Our target is an antitoxin SocA-like Panacea domain-containing protein from Fusobacterium nucleatum. Its site combines a helical face, including lysine, arginine and aromatic side chains, with neighboring strands and loops.

Here is the target sequence: MIYNIFKRSVKNMEKILNVAEYIFKEYYRISGEYIDEMKLQKLLYFSQRESLAILNKPMFSENFEGWKYGPVSREVRTYFTPKDGITTNTEDIKSENKYIINNIILEYGSLAS

We start from this 71-residue minibinder: MTPEERAERLAEQNPKAFYTRGVEKLNERARRVLEGDPEESASEQAERAAGEYVFRQVFDEDPGSDWDEED

Co-folded model of the target and the binder:
């Protein structure tokens, strides 16, 4: 039972690389296709917006930059590979954040495109 | 001109400025929450909502192979 979906992560926010790896794996599990970096960066952006909107706290503390056609975390860009995802060690993320991210993937991911 | 119409025109005419503005608002909101600063004003909320509306409309658009290049 996901009783503690609320702000327990006030003590520990996620690292953006862990969130990115979760998105990479979950997108592949749902769609059977590898997410490209542009979509990954956009889904990271929406995950943060959703955490702020629903939980009134950021999911992660790392900032984005605005590039020509989307938001970008340079750290994510540094470690992302097209078929292996995040190429450094990552840790599992909290269930409450998985719930948020799954909704973002279903709502904003271009699974039909 | 409504906030949505302004956001739409910005996204069409200057996509980098559109995304930069959206990112700055997101980063600022995250900072305000972490530091306990006051919430956004009603005007700031309306502008953020308009930008989010437009961003959702263009989310699936493919800007081409140079999406990650600086101008």
């Amino acid at each position: 039972m996901i009783y503690n979906i609320f702000k327990r992560s006030v003590k520990n926010m996620e690292k953006i690389l862990n969130v990115a790896e979760y998105i990479f794996k979950e997108y592949y599990r749902i769609s059977g296709e590898y997410i490209d970096e542009m979509k990954l960066q956009k889904l990271l952006y929406f995950s943060q917006r959703e955490s702020l909107a629903i939980l009134n706290k950021p999911m992660f503390s790392e900032n984005f930059e605005g590039w020509k056609y989307g938001p970008v975390s340079r750290e994510v860009r540094t470690y992302f590979t097209p078929k292996d995802g995040i190429t450094t060690n990552t840790e599992d993320i909290k269930s409450e954040n998985k719930y948020i991210i799954n909704n973002i993937i279903l709502e904003y991911g271009s699974l039909a495109s | 001109m409504t906030p949505e119409e302004r956001a739409e025109r910005l996204a069409e005419q200057n996509p980098k400025a559109f995304y930069t503005r959206g990112v700055e608002k997101l980063n600022e909101r995250a900072r305000r929450v972490l530091e306990g600063d006051p919430e956004e004003s009603a005007s700031e909320q309306a502008e953020r909502a308009a930008g989010e509306y437009v961003f959702r409309q263009v989310f699936d658009e493919d800007p081409g192979s140079d999406w990650d290049e600086e101008d």

The binder meets the site with its second and third helices and an acidic tail. All the structures and binding effects we discuss are computed, and would need checking by experiment.

## Mutant 1

P15R, Y19T and P63Y together rank worse than the starting design. In the binder's second helix, Pro15 grazes the target's Lys68 and Tyr19 lies along Lys68 through Pro71. Pro63, in the tail, rests on the target's Met38 and Tyr69. The mutant has no reliable pose, so its contacts cannot explain the result.

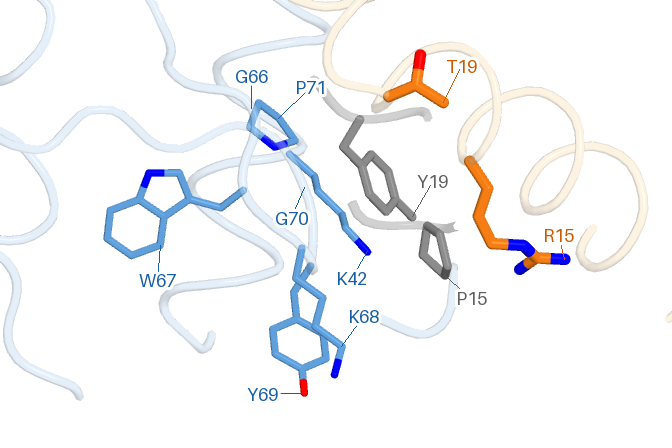
Y19T and P15R near the target's Gly66 through Pro71, with old side chains gray, new ones orange and target residues blue. Here and below, any dashes link polar atoms that lie close in one sampled model; only those that persist from model to model count as bonds in the text.

## Mutant 2

L26I, L34I and D60Q come out behind in the prediction. On the second helix, Leu26 sits against the target's Tyr45, Gln48, Arg49 and Phe64, and Leu34 against Met13 and Pro58. The tail's Asp60 only brushes the target's Tyr108. Again the model settles on no clear placement, and we keep the starting design.

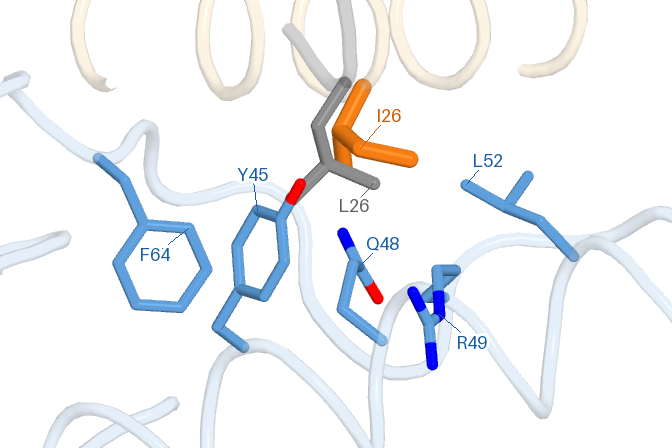
L26I with the target's Tyr45, Gln48, Arg49, Leu52 and Phe64.

## Mutant 3

G22I, L34A and F59M are predicted to strengthen binding greatly. In the second helix, Ile22 lies against the target's Tyr45, where glycine offered a backbone hydrogen bond. The smaller Ala34 keeps the target's Pro58 but gives up Met13. In the tail, Met59 retains phenylalanine's contacts with the target's Lys42, Phe46 and Tyr108, losing Leu43.

Covering a tyrosine ring with a hydrophobic side chain is a plausible gain, but we cannot separate the three mutations. All carry forward in the best design so far.

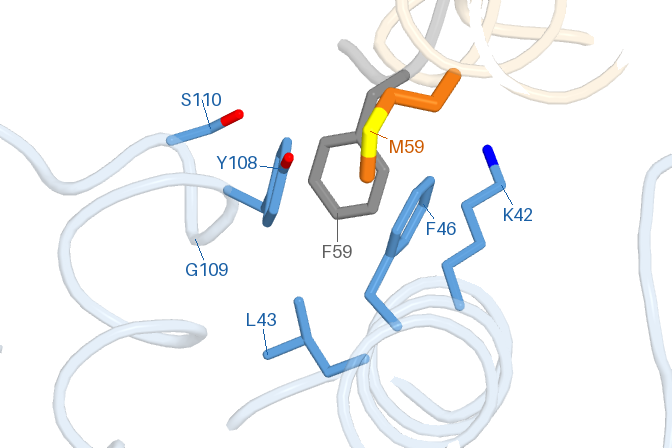
F59M with the target's Lys42, Leu43, Phe46 and Tyr108.

## Mutant 4

R29A is predicted to be deleterious. Arg29, on the binder's second helix, leans on the target's Leu52 and hydrogen-bonds to its backbone. Alanine hardly reaches that residue, so the lost reach may explain the drop.

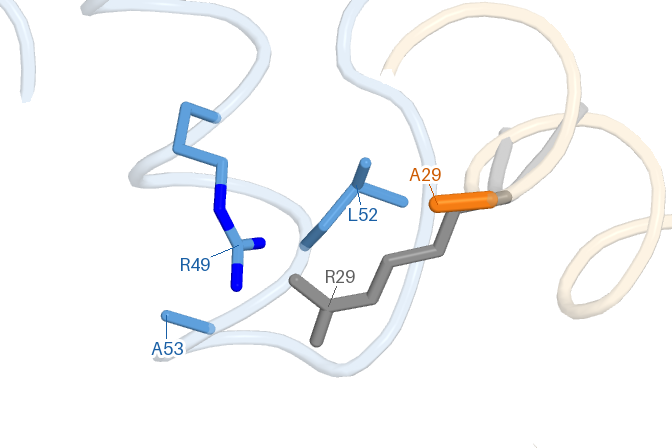
R29A with the target's Arg49, Leu52 and Ala53.

## Mutant 5

K16V ranks worse. Lys16, early in the second helix, skims the target's Gly66, Trp67 and Lys68. Valine makes firmer contact with Lys68, while the binder's Arg29 loses its hydrogen bond. The local contacts offer no clear explanation.

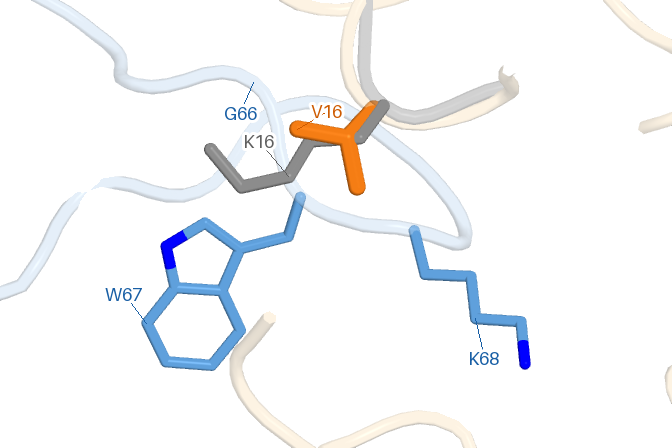
K16V with the target's Gly66, Trp67 and Lys68.

## Mutant 6

With F55H, the design falls far behind in the prediction. Phe55, on the third helix, sits among the target's Lys42, Tyr45, Phe46 and Pro71, and histidine has the same neighbors. The likely problem is burying a polar ring in largely hydrophobic surroundings.

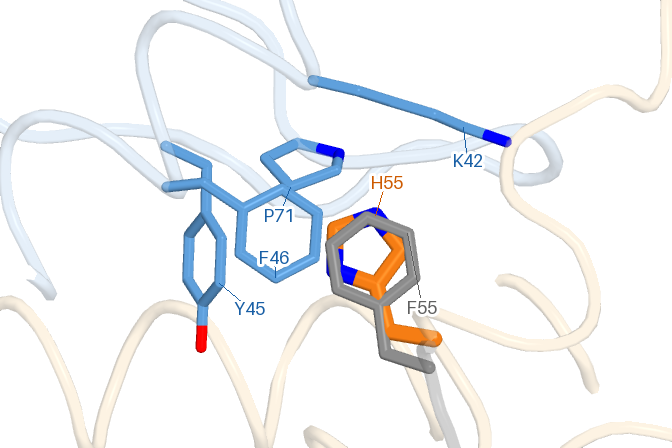
F55H with the target's Lys42, Tyr45, Phe46 and Pro71.

## Mutant 7

Y19Q, F55L and D68E are predicted to weaken binding sharply. Gln19 follows the same target segment as tyrosine but loses Pro71. Leu55 keeps phenylalanine's neighbors, and Glu68 preserves the tail's salt bridge to the target's Arg77. Losing either aromatic ring could matter, as could the loss of Met59's backbone hydrogen bond to the target's Lys42.

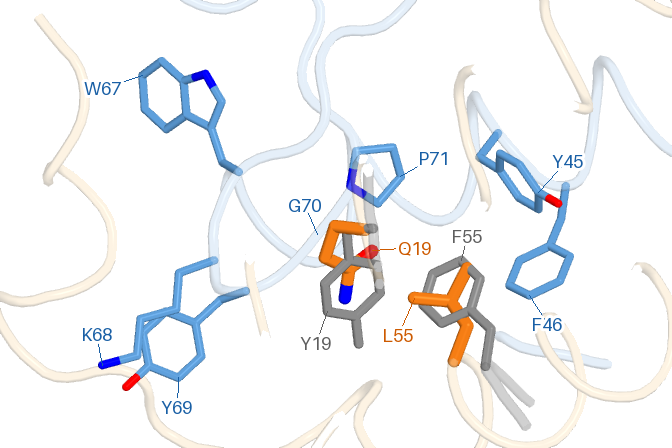
Y19Q and F55L with the target's Tyr45, Phe46 and Trp67 through Pro71.

## Mutant 8

K16D, Y19L and R56L rank far worse. Asp16 only grazes the target's Lys68, and Leu19 holds just that residue where tyrosine spanned Gly66 through Pro71. On the third helix, Leu56 still touches the target's Phe46 and Tyr108 but lacks arginine's hydrogen bond to Tyr108. The shrunken footprint at position 19 is one likely contributor.

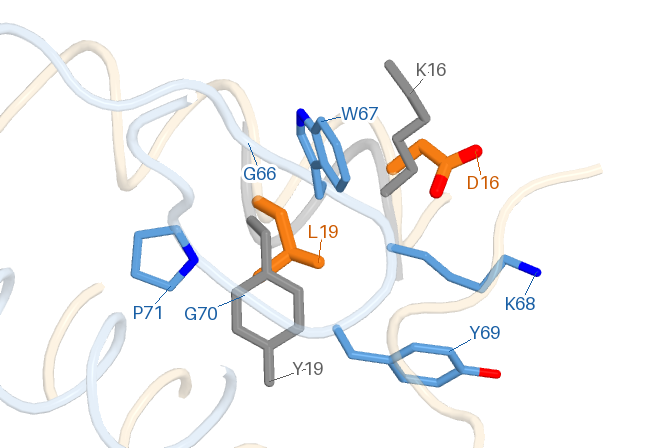
Y19L and K16D with the target's Gly66 through Pro71.

## Mutant 9

N27Y, P63I and D66F are predicted to be strongly deleterious. On the second helix, Tyr27 keeps asparagine's contacts with the target's Asn63 and Phe64, and adds Met1 and Ile2. In the tail, Ile63 keeps proline's partners, while Phe66 spreads over the target's Met38, Tyr69 and Val72, where aspartate just brushed Tyr69.

Meanwhile, the binder's Val33 and Ala34 leave the target's Leu52 and Pro58 for Phe6. The added bulk may be displacing that end of the helix.

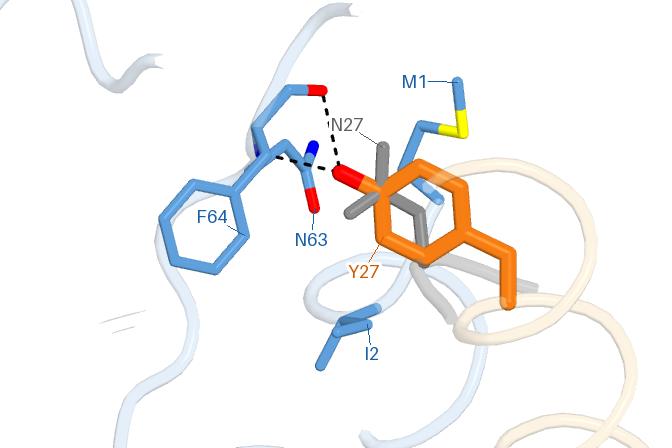
N27Y with the target's Met1, Ile2, Asn63 and Phe64.

## Mutant 10

L26I, R56E and E61D together are predicted to be neutral. Ile26 trades the target's Phe64 for Leu52. Glu56 turns a like-charge encounter with the target's Arg49 into a salt bridge, but loses the hydrogen bond to Tyr108. Position 61, in the tail, makes no lasting contact either way. Gains and losses may cancel, and we leave these mutations behind.

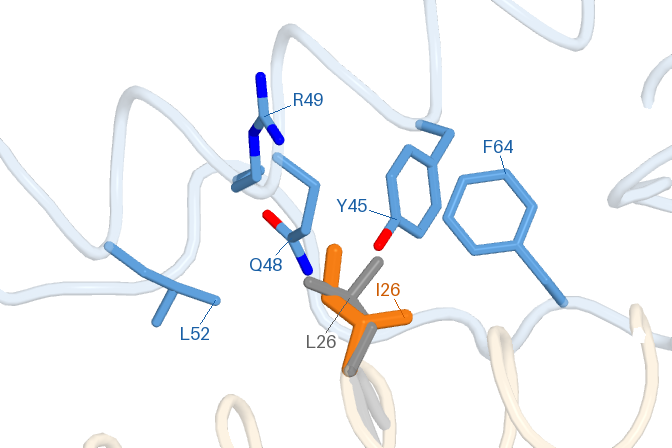
L26I with the target's Tyr45, Gln48, Arg49, Leu52 and Phe64.

## Mutant 11

L26Q ranks about level with the best design so far. Glutamine gives up the target's Arg49 and Phe64, stays against Tyr45 and Gln48, and hydrogen-bonds to Tyr45's backbone. That bond may offset the lost hydrophobic contact. We keep leucine.

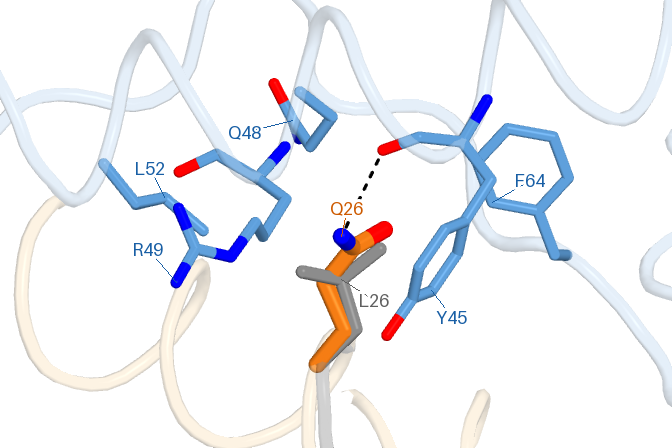
L26Q with the target's Tyr45, Gln48, Arg49, Leu52 and Phe64.

## Mutant 12

E61R leaves predicted binding essentially unchanged. The tail's glutamate has no steady partner, and arginine merely brushes the target's Met38. This position seems too peripheral for a charge reversal to matter, and glutamate stays.

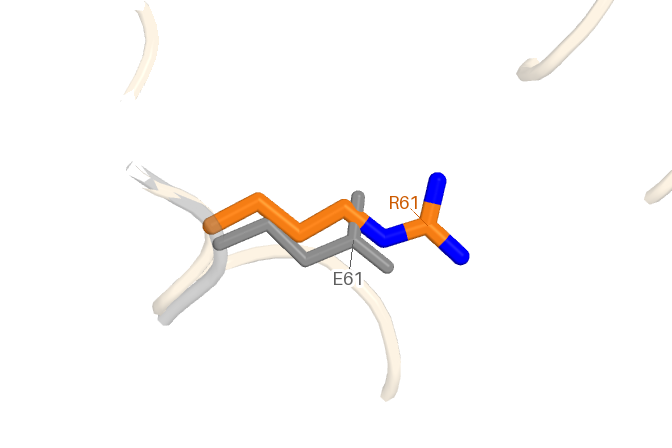
E61R, with no target residue close enough to draw.

## Mutant 13

Y19R, L26G and R56G come out far behind in the prediction, with no trustworthy pose. They remove the ring along the target's Gly66 through Pro71, and the side chains that meet Tyr45 and Tyr108. Glycines also tend to destabilize helices, so several explanations are possible.

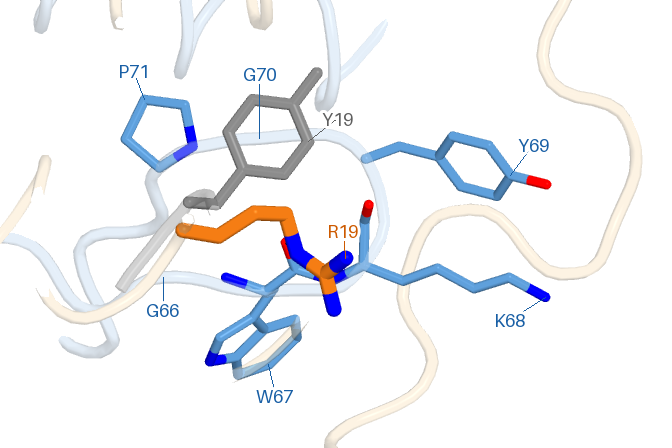
Y19R with the target's Gly66 through Pro71.

## Mutant 14

L26R is predicted to weaken binding severely. The model cannot place this binder with confidence, but leucine's old neighbors include the target's Arg49. A long, positive side chain may crowd the space and repel that arginine, problems the shorter, uncharged isoleucine and glutamine would avoid.

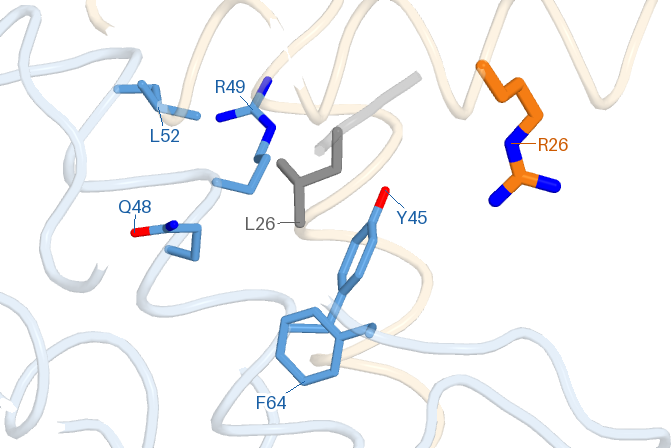
L26R laid onto the earlier design's pose, with the target's Tyr45, Gln48, Arg49, Leu52 and Phe64.

## Mutant 15

F55M is predicted to be beneficial. Methionine meets the same target residues as phenylalanine: Lys42, Tyr45, Phe46 and Pro71. It is nonpolar, unlike histidine, and more flexible than leucine, so it may fit more comfortably.

Elsewhere, the binder's Thr20 regains a hydrogen bond to the backbone of the target's Gly66. Arg29 loses its bond to the target's Leu52, which is apparently dispensable. This becomes the best design so far.

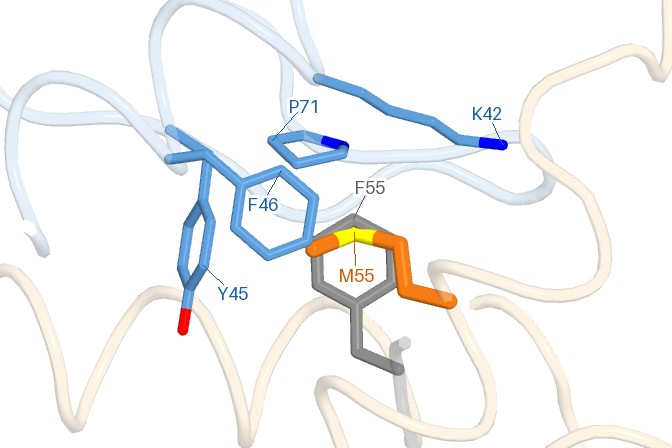
F55M with the target's Lys42, Tyr45, Phe46 and Pro71.

## Mutant 16

G64P comes out ahead in the prediction. The tail's glycine has no stable contact, whereas proline rests on the target's Met38 and Tyr69. It adds nonpolar surface and probably stiffens the loop. The binder's Glu52 also moves its hydrogen bond from the target's Tyr45 to Tyr108. We carry the proline forward.

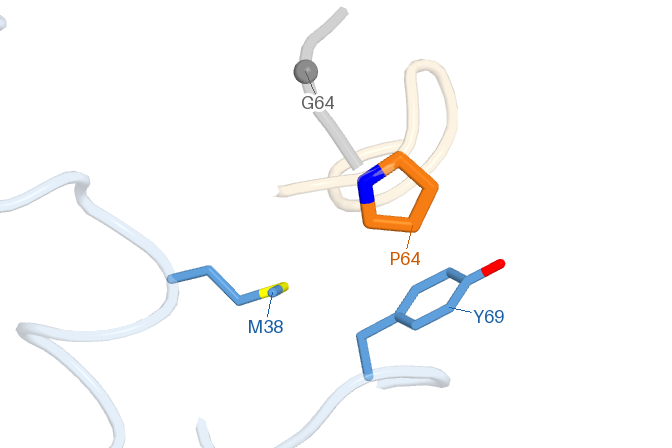
G64P with the target's Met38 and Tyr69, the old binder laid onto the new pose.

## Mutant 17

T20K, E40V and Q45R rank worse. On the second helix, Thr20 hydrogen-bonds to the backbone of the target's Gly66, which lysine barely reaches. Binder positions 40, in a loop, and 45, in the third helix, have no steady target contact before or after. The lost bond is the visible suspect, though it is not tested alone.

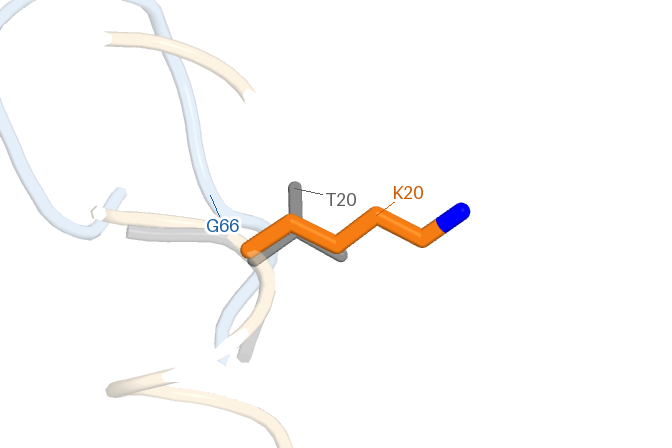
T20K with the target's Gly66.

## What this target wants

The best design overall is mutant 16, carrying G22I, L34A, F55M, F59M and G64P. It ranks far better than the start, with a confidently predicted interface.

Here is its sequence: MTPEERAERLAEQNPKAFYTRIVEKLNERARRVAEGDPEESASEQAERAAGEYVMRQVMDEDPPSDWDEED

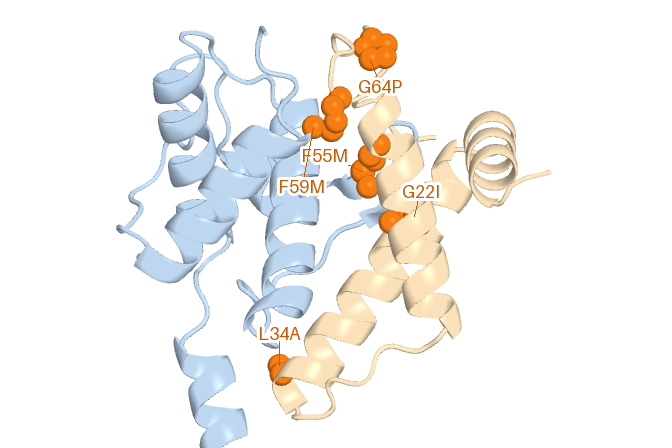
The final complex, with the target pale blue, the binder pale orange and side chains that differ from the start as orange spheres.

The predictions favor nonpolar side chains on the target's helical face: methionine at binder position 55, with Ile22 against Tyr45 and Met59 beside Lys42, although those last two arrive only as part of a group. Position 26 accepts medium-sized, uncharged residues, and proline at 64 suits the target's Met38 and Tyr69.

Along the target's strand and loop, the favored design keeps Tyr19 over Gly66 through Gly70, with Thr20 and Asn27 bonding to the backbone. Every mutant replacing Tyr19 ranks worse, though each also changes other positions. Charges complete the interface: the binder's Glu52, Asp66, Asp68 and Glu70 pair with the target's Arg49, Lys68, Arg77 and Arg74, respectively, and its Arg56 with Glu107.

The predictions argue against histidine at binder position 55, arginine at 26, valine at 16 and alanine at 29, and against adding bulk at 27, 63 and 66 together.